# Designing a minibinder against a PqqD family chaperone

A phenylalanine stands out as the only aromatic residue at this site on a PqqD family peptide modification chaperone from a Myxococcales bacterium. It sits on a helix, near strands that mix hydrophobic and charged side chains. All structures and outcomes here come from a structural model, so treat them as likely but experimentally unverified.

Target sequence: MSDSPVPIPVPGSRVVSRVIDGRALLLDAGQDRIERLNDVGSFIWGLIRERRHGADALAAAVVAEFEVAEAEARADVQAFLDELEARGMVRYA

Starting binder, 80 residues: MPKFMISYYIRFFEGDDGKEYIEIRSDDDDDSILFSKEDENFYEKLEEFVKKGKIVDEDYVDEFIDLIKEYVKKVKELKQ

Backbone model:
Amino acid sequence: MSDSPVPIPVPGSRVVSRVIDGRALLLDAGQDRIERLNDVGSFIWGLIRERRHGADALAAAVVAEFEVAEAEARADVQAFLDELEARGMVRYA
Amino acid sequence: MPKFMISYYIRFFEGDDGKEYIEIRSDDDDDSILFSKEDENFYEKLEEFVKKGKIVDEDYVDEFIDLIKEYVKKVKELKQ
């Protein structure tokens, strides 16, 4: 046993999604919502769908892709994950 | 705080007339569109909604329609 597991965000169980024209659209079959994500959110969503990236890994990927400061990326990723969870688009496995 | 997403309302339901409907409405706009998949002009109505720039570019209407079909299938599966 090496480490405690980090929380991993994954898509909600009732969510269907597709990337169209570079933007992710998320539909929750249980909540009557479509969420159309911006560029950064769509990038993060692609990684969330891989079901293996914690918040720090997501932030590191955002830093590398969008050339933003690490502290800013961490804050934005956490805010995004909190908003997705509140809307039922993400859950923690 | 950046705005990460734009939300839309979507509902799949059976009307009192026995027909199946999809309603899509923007939170930022009072306009809504209501289609029945039994309507012969269902896809034209969806194309008009998309052309307003509400969800996707008109060049991607077919991809959006495919996503809506997947959503309807999922809704029906959850009712079983």

The binder's first strand pairs with the target backbone between Asp32 and Asn38, while its second helix lies across target Val16, Arg18, Leu25, Leu27 and Ala29. Each design is compared with the baseline, the best sequence so far. Swapped residues always belong to the binder.

## Design 1: Ile6 to Gln and Ile55 to Leu

Ile6, in the first strand, pairs backbone to backbone with target Arg36. Ile55, in a loop, packs against target Leu25, and its backbone also hydrogen-bonds to Arg36.

The pair is predicted to be beneficial and enters the baseline. Both backbone bonds survive, and Leu55 now packs against target Ile34. Leucine's branching may suit that surface, but either swap could be responsible.

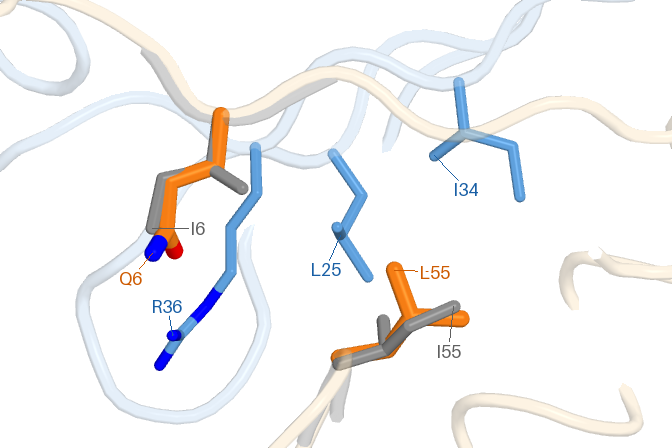
Ile6 to Gln and Ile55 to Leu near target Leu25, Ile34 and Arg36, with old side chains gray, new ones orange and target residues blue. Each close-up shows one of several predicted models, with close polar atoms joined by dashes; a bond that most other predictions lack is treated as absent in the text.

## Design 2: Leu67 to Met and Tyr71 to Arg

Both positions are on the second helix. Leu67 covers target Val16, Ser17, Arg18, Leu25 and Leu27, while Tyr71 rests on Leu27 and Ala29.

This design ranks far lower and is dropped. Met67 trades target Ser17 for Leu26, and Arg71 keeps the packing and adds hydrogen bonds to the target backbone at Asp28, Ala29 and Gln31. Flexible side chains may fit this largely nonpolar patch poorly, though their effects cannot be separated.

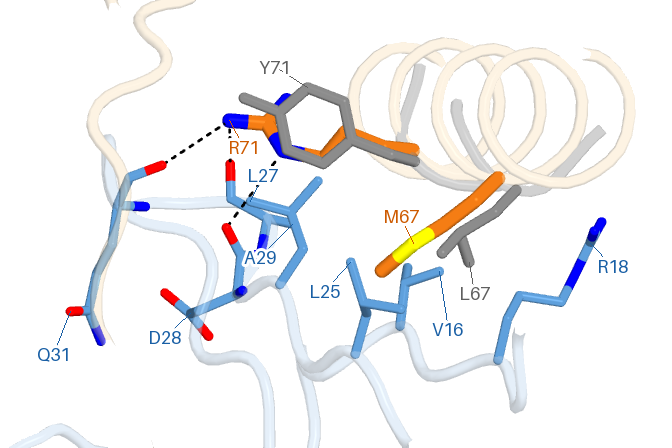
Leu67 to Met and Tyr71 to Arg beside target Arg18, Leu25, Leu27, Asp28, Ala29 and Gln31.

## Design 3: Leu78 to Asn

Near the binder's C-terminus, Leu78 packs against target Arg14 and Ala29.

The swap is predicted to weaken binding, so leucine stays. Asn78 touches Arg14 but loses Ala29, probably because a polar amide makes a poor partner for alanine's methyl group.

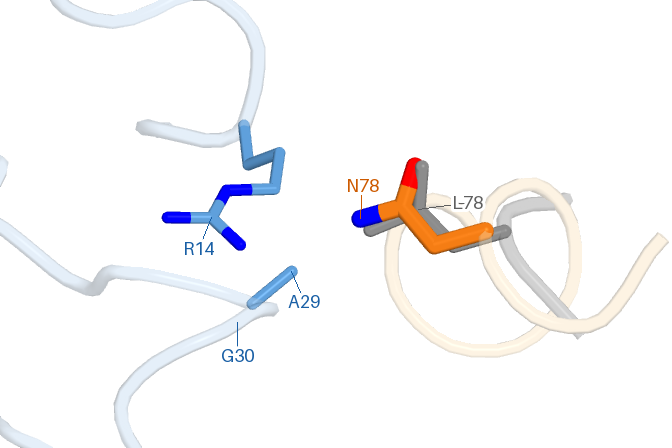
Leu78 to Asn near target Arg14, Ala29 and Gly30.

## Design 4: Asp57 to Ser

Asp57 lies in a loop and only grazes target Asp21.

The change is predicted to be neutral and is not adopted. Ser57 is equally peripheral, so any repulsion between the aspartates seems too weak to matter.

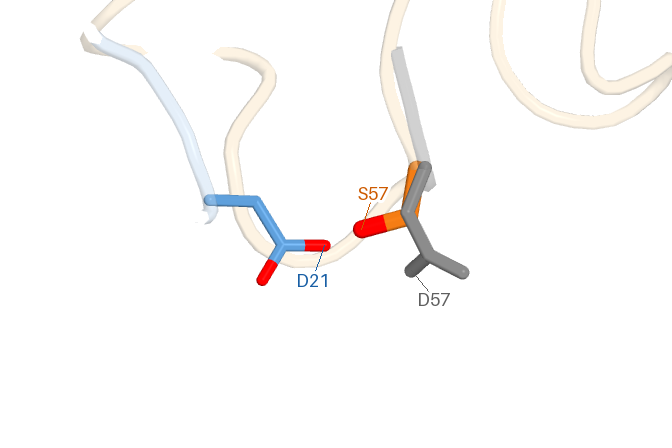
Asp57 to Ser beside target Asp21.

## Design 5: Leu55 to Tyr and Leu67 to Phe

Leu55 contacts target Ile34 and Arg36, and Leu67 occupies the patch around target Leu25 and Leu27.

By the model, this variant is much less likely to bind, and both leucines remain. Tyr55 keeps the backbone bond to Arg36 but loses Ile34, while Phe67 retains leucine's partners. Binder Val56 and Lys74 also lose packing contacts, so one or both rings may be too bulky.

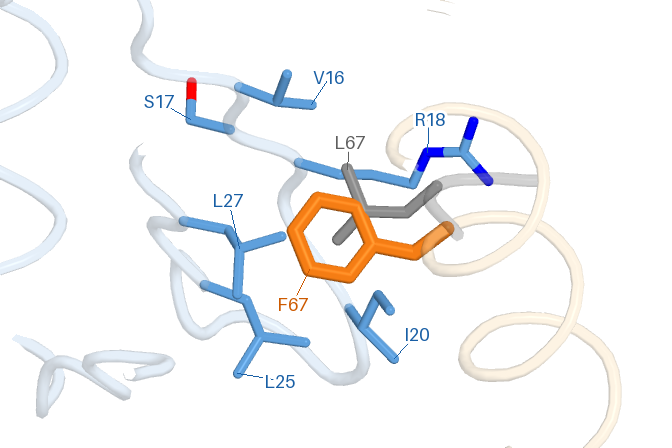
Leu67 to Phe among target Val16, Ser17, Arg18, Ile20, Leu25 and Leu27.

## Design 6: Glu70 to Trp

On the second helix, Glu70 forms a salt bridge with target Arg18 and packs against Val16.

Tryptophan is predicted to be strongly deleterious and is discarded. It still touches Val16, but the salt bridge disappears, the binder shifts, and its first strand loses contacts. Both the missing charge and the added bulk could contribute.

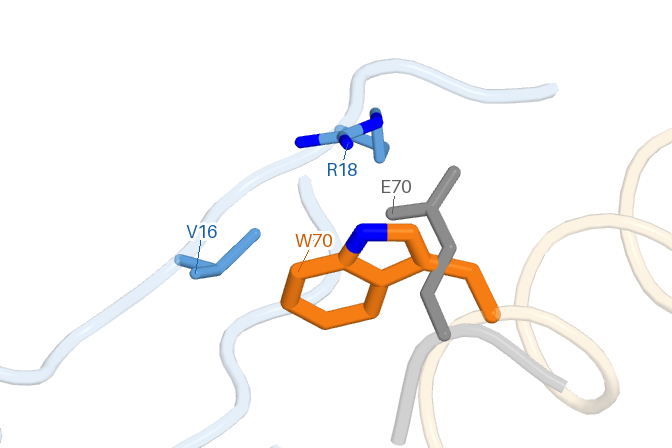
Glu70 to Trp near target Val16 and Arg18, with the old binder laid onto the new pose.

## Design 7: Tyr71 to Asn

Tyr71 spans target Leu27 and Ala29.

Predicted binding weakens sharply, leaving the baseline unchanged. Asn71 reaches Leu27 but not Ala29, and binder Ile10 and Leu55 lose contacts too. The small amide probably cannot replace the ring's broad packing surface.

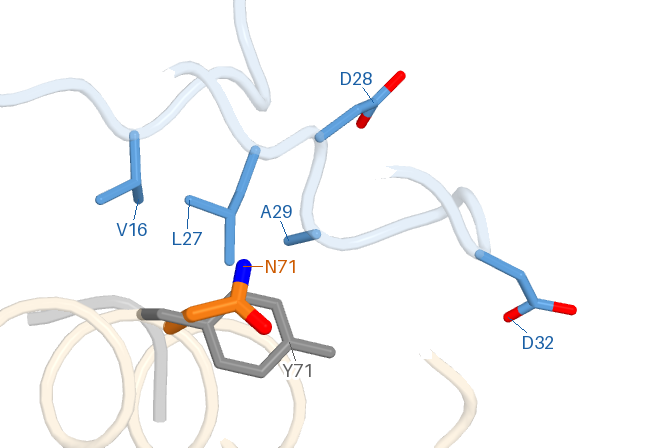
Tyr71 to Asn near target Leu27, Ala29 and Asp32.

## Design 8: Met5 to Phe

Met5, in the first strand, sits in a pocket lined by target Glu35, Leu37, Phe80, Glu83, Leu84 and Arg87.

The design ranks far higher and becomes the baseline. Phe5 touches the same residues, so the gain likely comes from a better fit. A rigid ring can fill a hydrophobic pocket more fully than methionine, with less flexibility to lose, and target Phe80 offers an aromatic partner.

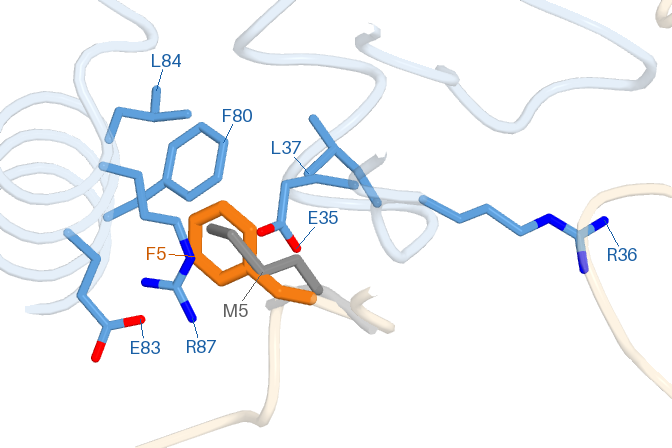
Met5 to Phe among target Glu35, Leu37, Phe80, Glu83, Leu84 and Arg87.

## Design 9: Leu67 to Ala

Leu67 reaches from target Val16, Ser17 and Arg18 across to Leu25 and Leu27.

Alanine is predicted to weaken binding greatly, and leucine is kept. Ala67 touches only Arg18, presumably leaving a gap over the hydrophobic residues. With no accompanying swap, this is direct support for leucine's packing role.

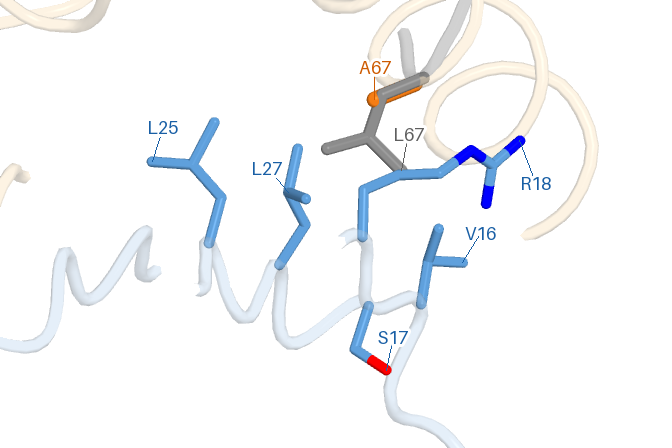
Leu67 to Ala facing target Val16, Ser17, Arg18, Leu25 and Leu27.

## Design 10: Phe64 to Met and Glu70 to Asp

Phe64, on the second helix, packs against target Leu25, while Glu70 pairs with target Arg18.

The combination ranks much lower and is set aside. Met64 merely brushes target Ile20 and Ile34, whereas Asp70 keeps the salt bridge and touches Val16. Lost packing is a plausible cause, but the shorter acid could also contribute.

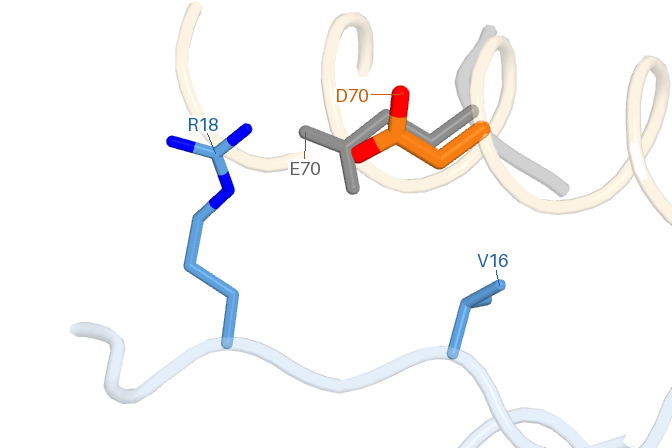
Glu70 to Asp beside target Val16 and Arg18.

## Design 11: Phe64 to Met

Here Phe64, which rests on target Leu25, is swapped alone.

The variant is less likely to bind, by the model, so phenylalanine stays. Met64 only skims target Ile20 and Leu25, suggesting that the ring provides firmer packing. The penalty is milder than in design 10, hinting that Asp70 carries its own cost despite its salt bridge.

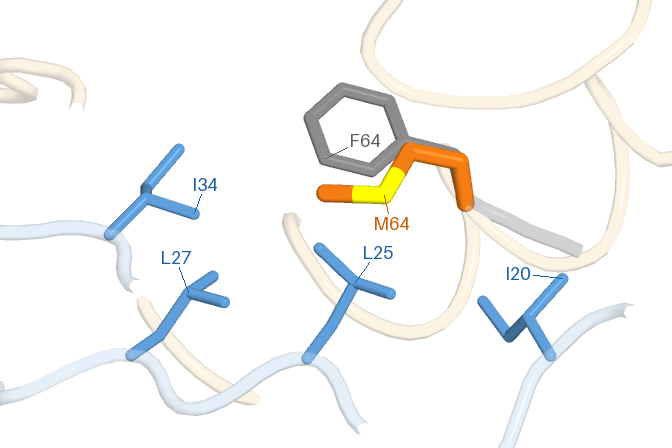
Phe64 to Met near target Ile20, Leu25, Leu27 and Ile34.

## Design 12: Ser7 to Thr and Tyr60 to Ser

Ser7, in the first strand, hydrogen-bonds to target Glu35. The loop residue Tyr60 packs against target Ile20 and Asp21 and hydrogen-bonds to the latter.

Together the swaps are predicted to be highly deleterious, and neither is kept. Both hydrogen bonds persist and Thr7 adds packing against Glu35, but Ser60 loses the ring's packing. Binder Tyr8 and Tyr9 lose contacts as well, so trouble could arise in either region.

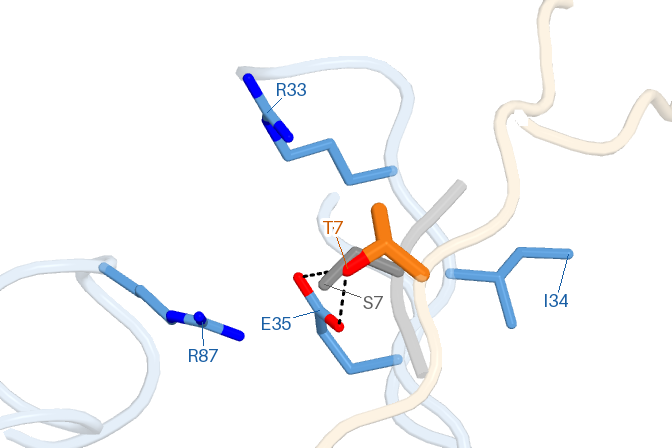
Ser7 to Thr near target Arg33, Ile34, Glu35 and Arg87.

## Design 13: Ser7 to Thr

This time only Ser7, the hydrogen-bond partner of target Glu35, changes.

The design ranks far below the baseline and is dropped. Thr7 keeps the bond and packs against target Arg33 and Glu35. However, binder Tyr8 loses its backbone bond to Arg33, and Tyr9 leaves target Asp32. The extra methyl may crowd the paired strands. Since threonine alone is so costly, design 12 says little about Tyr60.

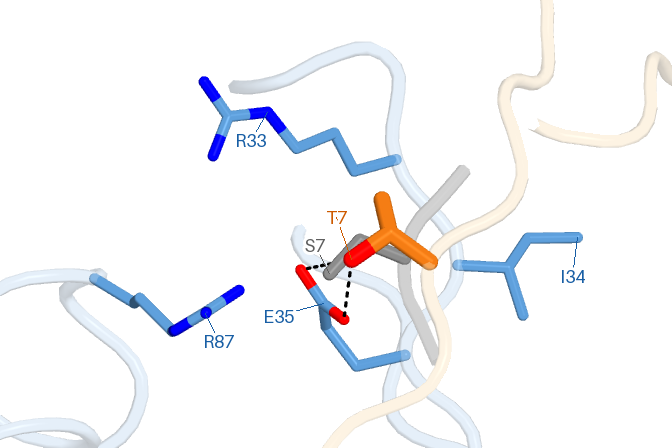
Ser7 to Thr beside target Arg33, Ile34, Glu35 and Arg87.

## Design 14: Ser7 to Thr and Glu70 to Asp

Ser7 bonds to target Glu35, and Glu70 forms the salt bridge with target Arg18.

The model predicts much weaker binding, and the baseline holds. Both interactions survive, with added packing against target Glu35 and Val16. Yet the same Tyr8 and Tyr9 contacts vanish again, along with binder Asp27's salt bridge to target Arg33. Threonine could account for the drop, leaving aspartate's share unclear.

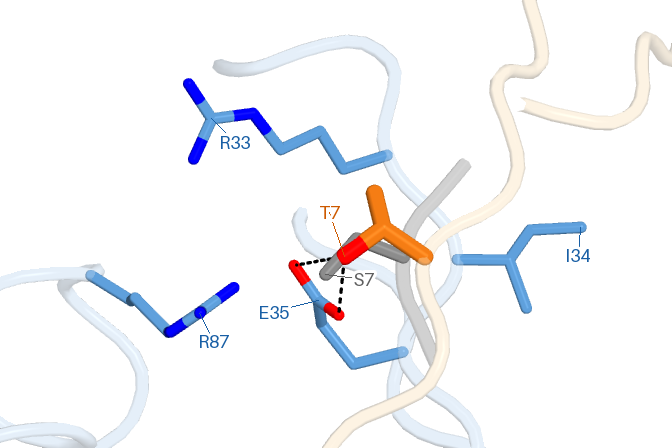
Ser7 to Thr with target Arg33, Ile34, Glu35 and Arg87.

## Design 15: Tyr9 to Phe

Tyr9, in the first strand, packs against target Asp32.

Removing its hydroxyl is predicted to be strongly deleterious, so tyrosine remains. Phe9 still packs against Asp32, and its own contacts do not explain the result. Elsewhere, binder Tyr71 loses a hydrogen bond to Asp32 and binder Ile24 leaves target Ile34, so the effect may be indirect.

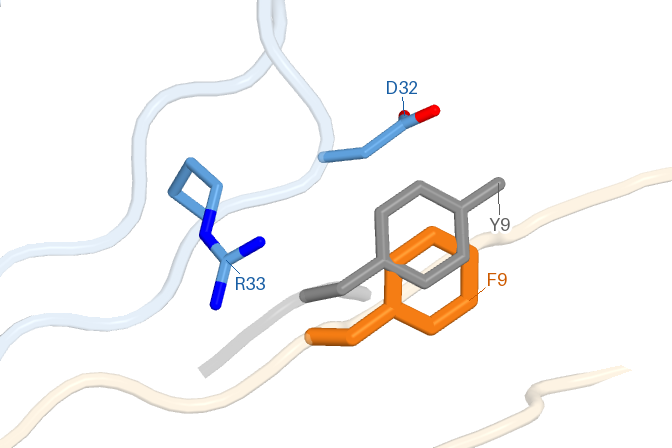
Tyr9 to Phe near target Asp32 and Arg33.

## Design 16: Ile68 to Ala and Tyr71 to Phe

On the second helix, Ile68 lightly touches target Leu27. Tyr71 packs against target Leu27 and Ala29 and, in this baseline, hydrogen-bonds to Asp32.

The pair ranks far lower and is not carried forward. Ala68 has no steady target contact, while Phe71 keeps the packing and adds target Asp28 but cannot bond to Asp32. The missing hydroxyl may matter, or the smaller Ala68 may loosen the binder's own packing.

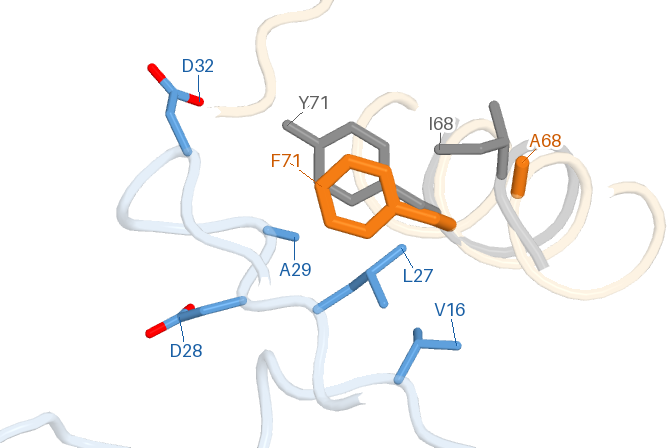
Ile68 to Ala and Tyr71 to Phe near target Leu27, Asp28, Ala29 and Asp32.

## The final design

The best overall is design 8, carrying Met5 to Phe, Ile6 to Gln and Ile55 to Leu. It ranks far above the start, and the model is confident in its interface.

Final binder: MPKFFQSYYIRFFEGDDGKEYIEIRSDDDDDSILFSKEDENFYEKLEEFVKKGKLVDEDYVDEFIDLIKEYVKKVKELKQ

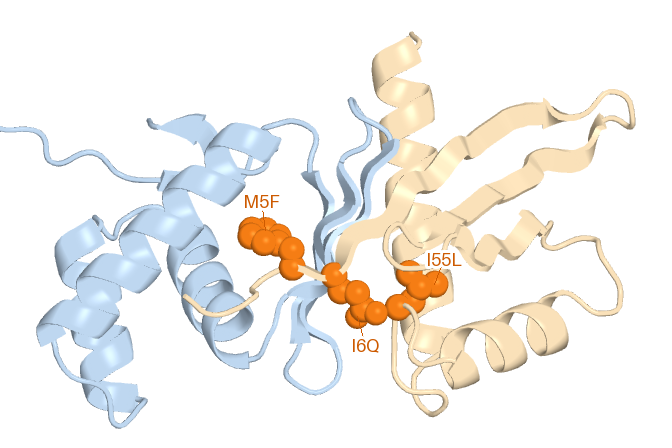
The final complex, with the target pale blue, the binder pale orange and side chains that differ from the start as orange spheres.

## What this target wants

Along the binder's first strand, the predictions favor intact backbone pairing, phenylalanine at position 5 in the pocket by target Phe80, a small serine at 7 facing target Glu35, and tyrosine at 9. Gln6 and Leu55 are supported only as a pair.

On the second helix, they favor Phe64, Leu67, Tyr71 and Leu78 covering the surface formed by target Leu25, Leu27 and Ala29, plus glutamate at 70 for target Arg18. Binder position 57 appears indifferent to the choice of aspartate or serine.

The model argues against shrinking those packing residues, putting tryptophan at 70, or assuming that conservative swaps such as Ser7 to Thr and Tyr9 to Phe are harmless. Extra contacts alone are a poor guide: the largest predicted gain comes from a different side chain touching the same target residues.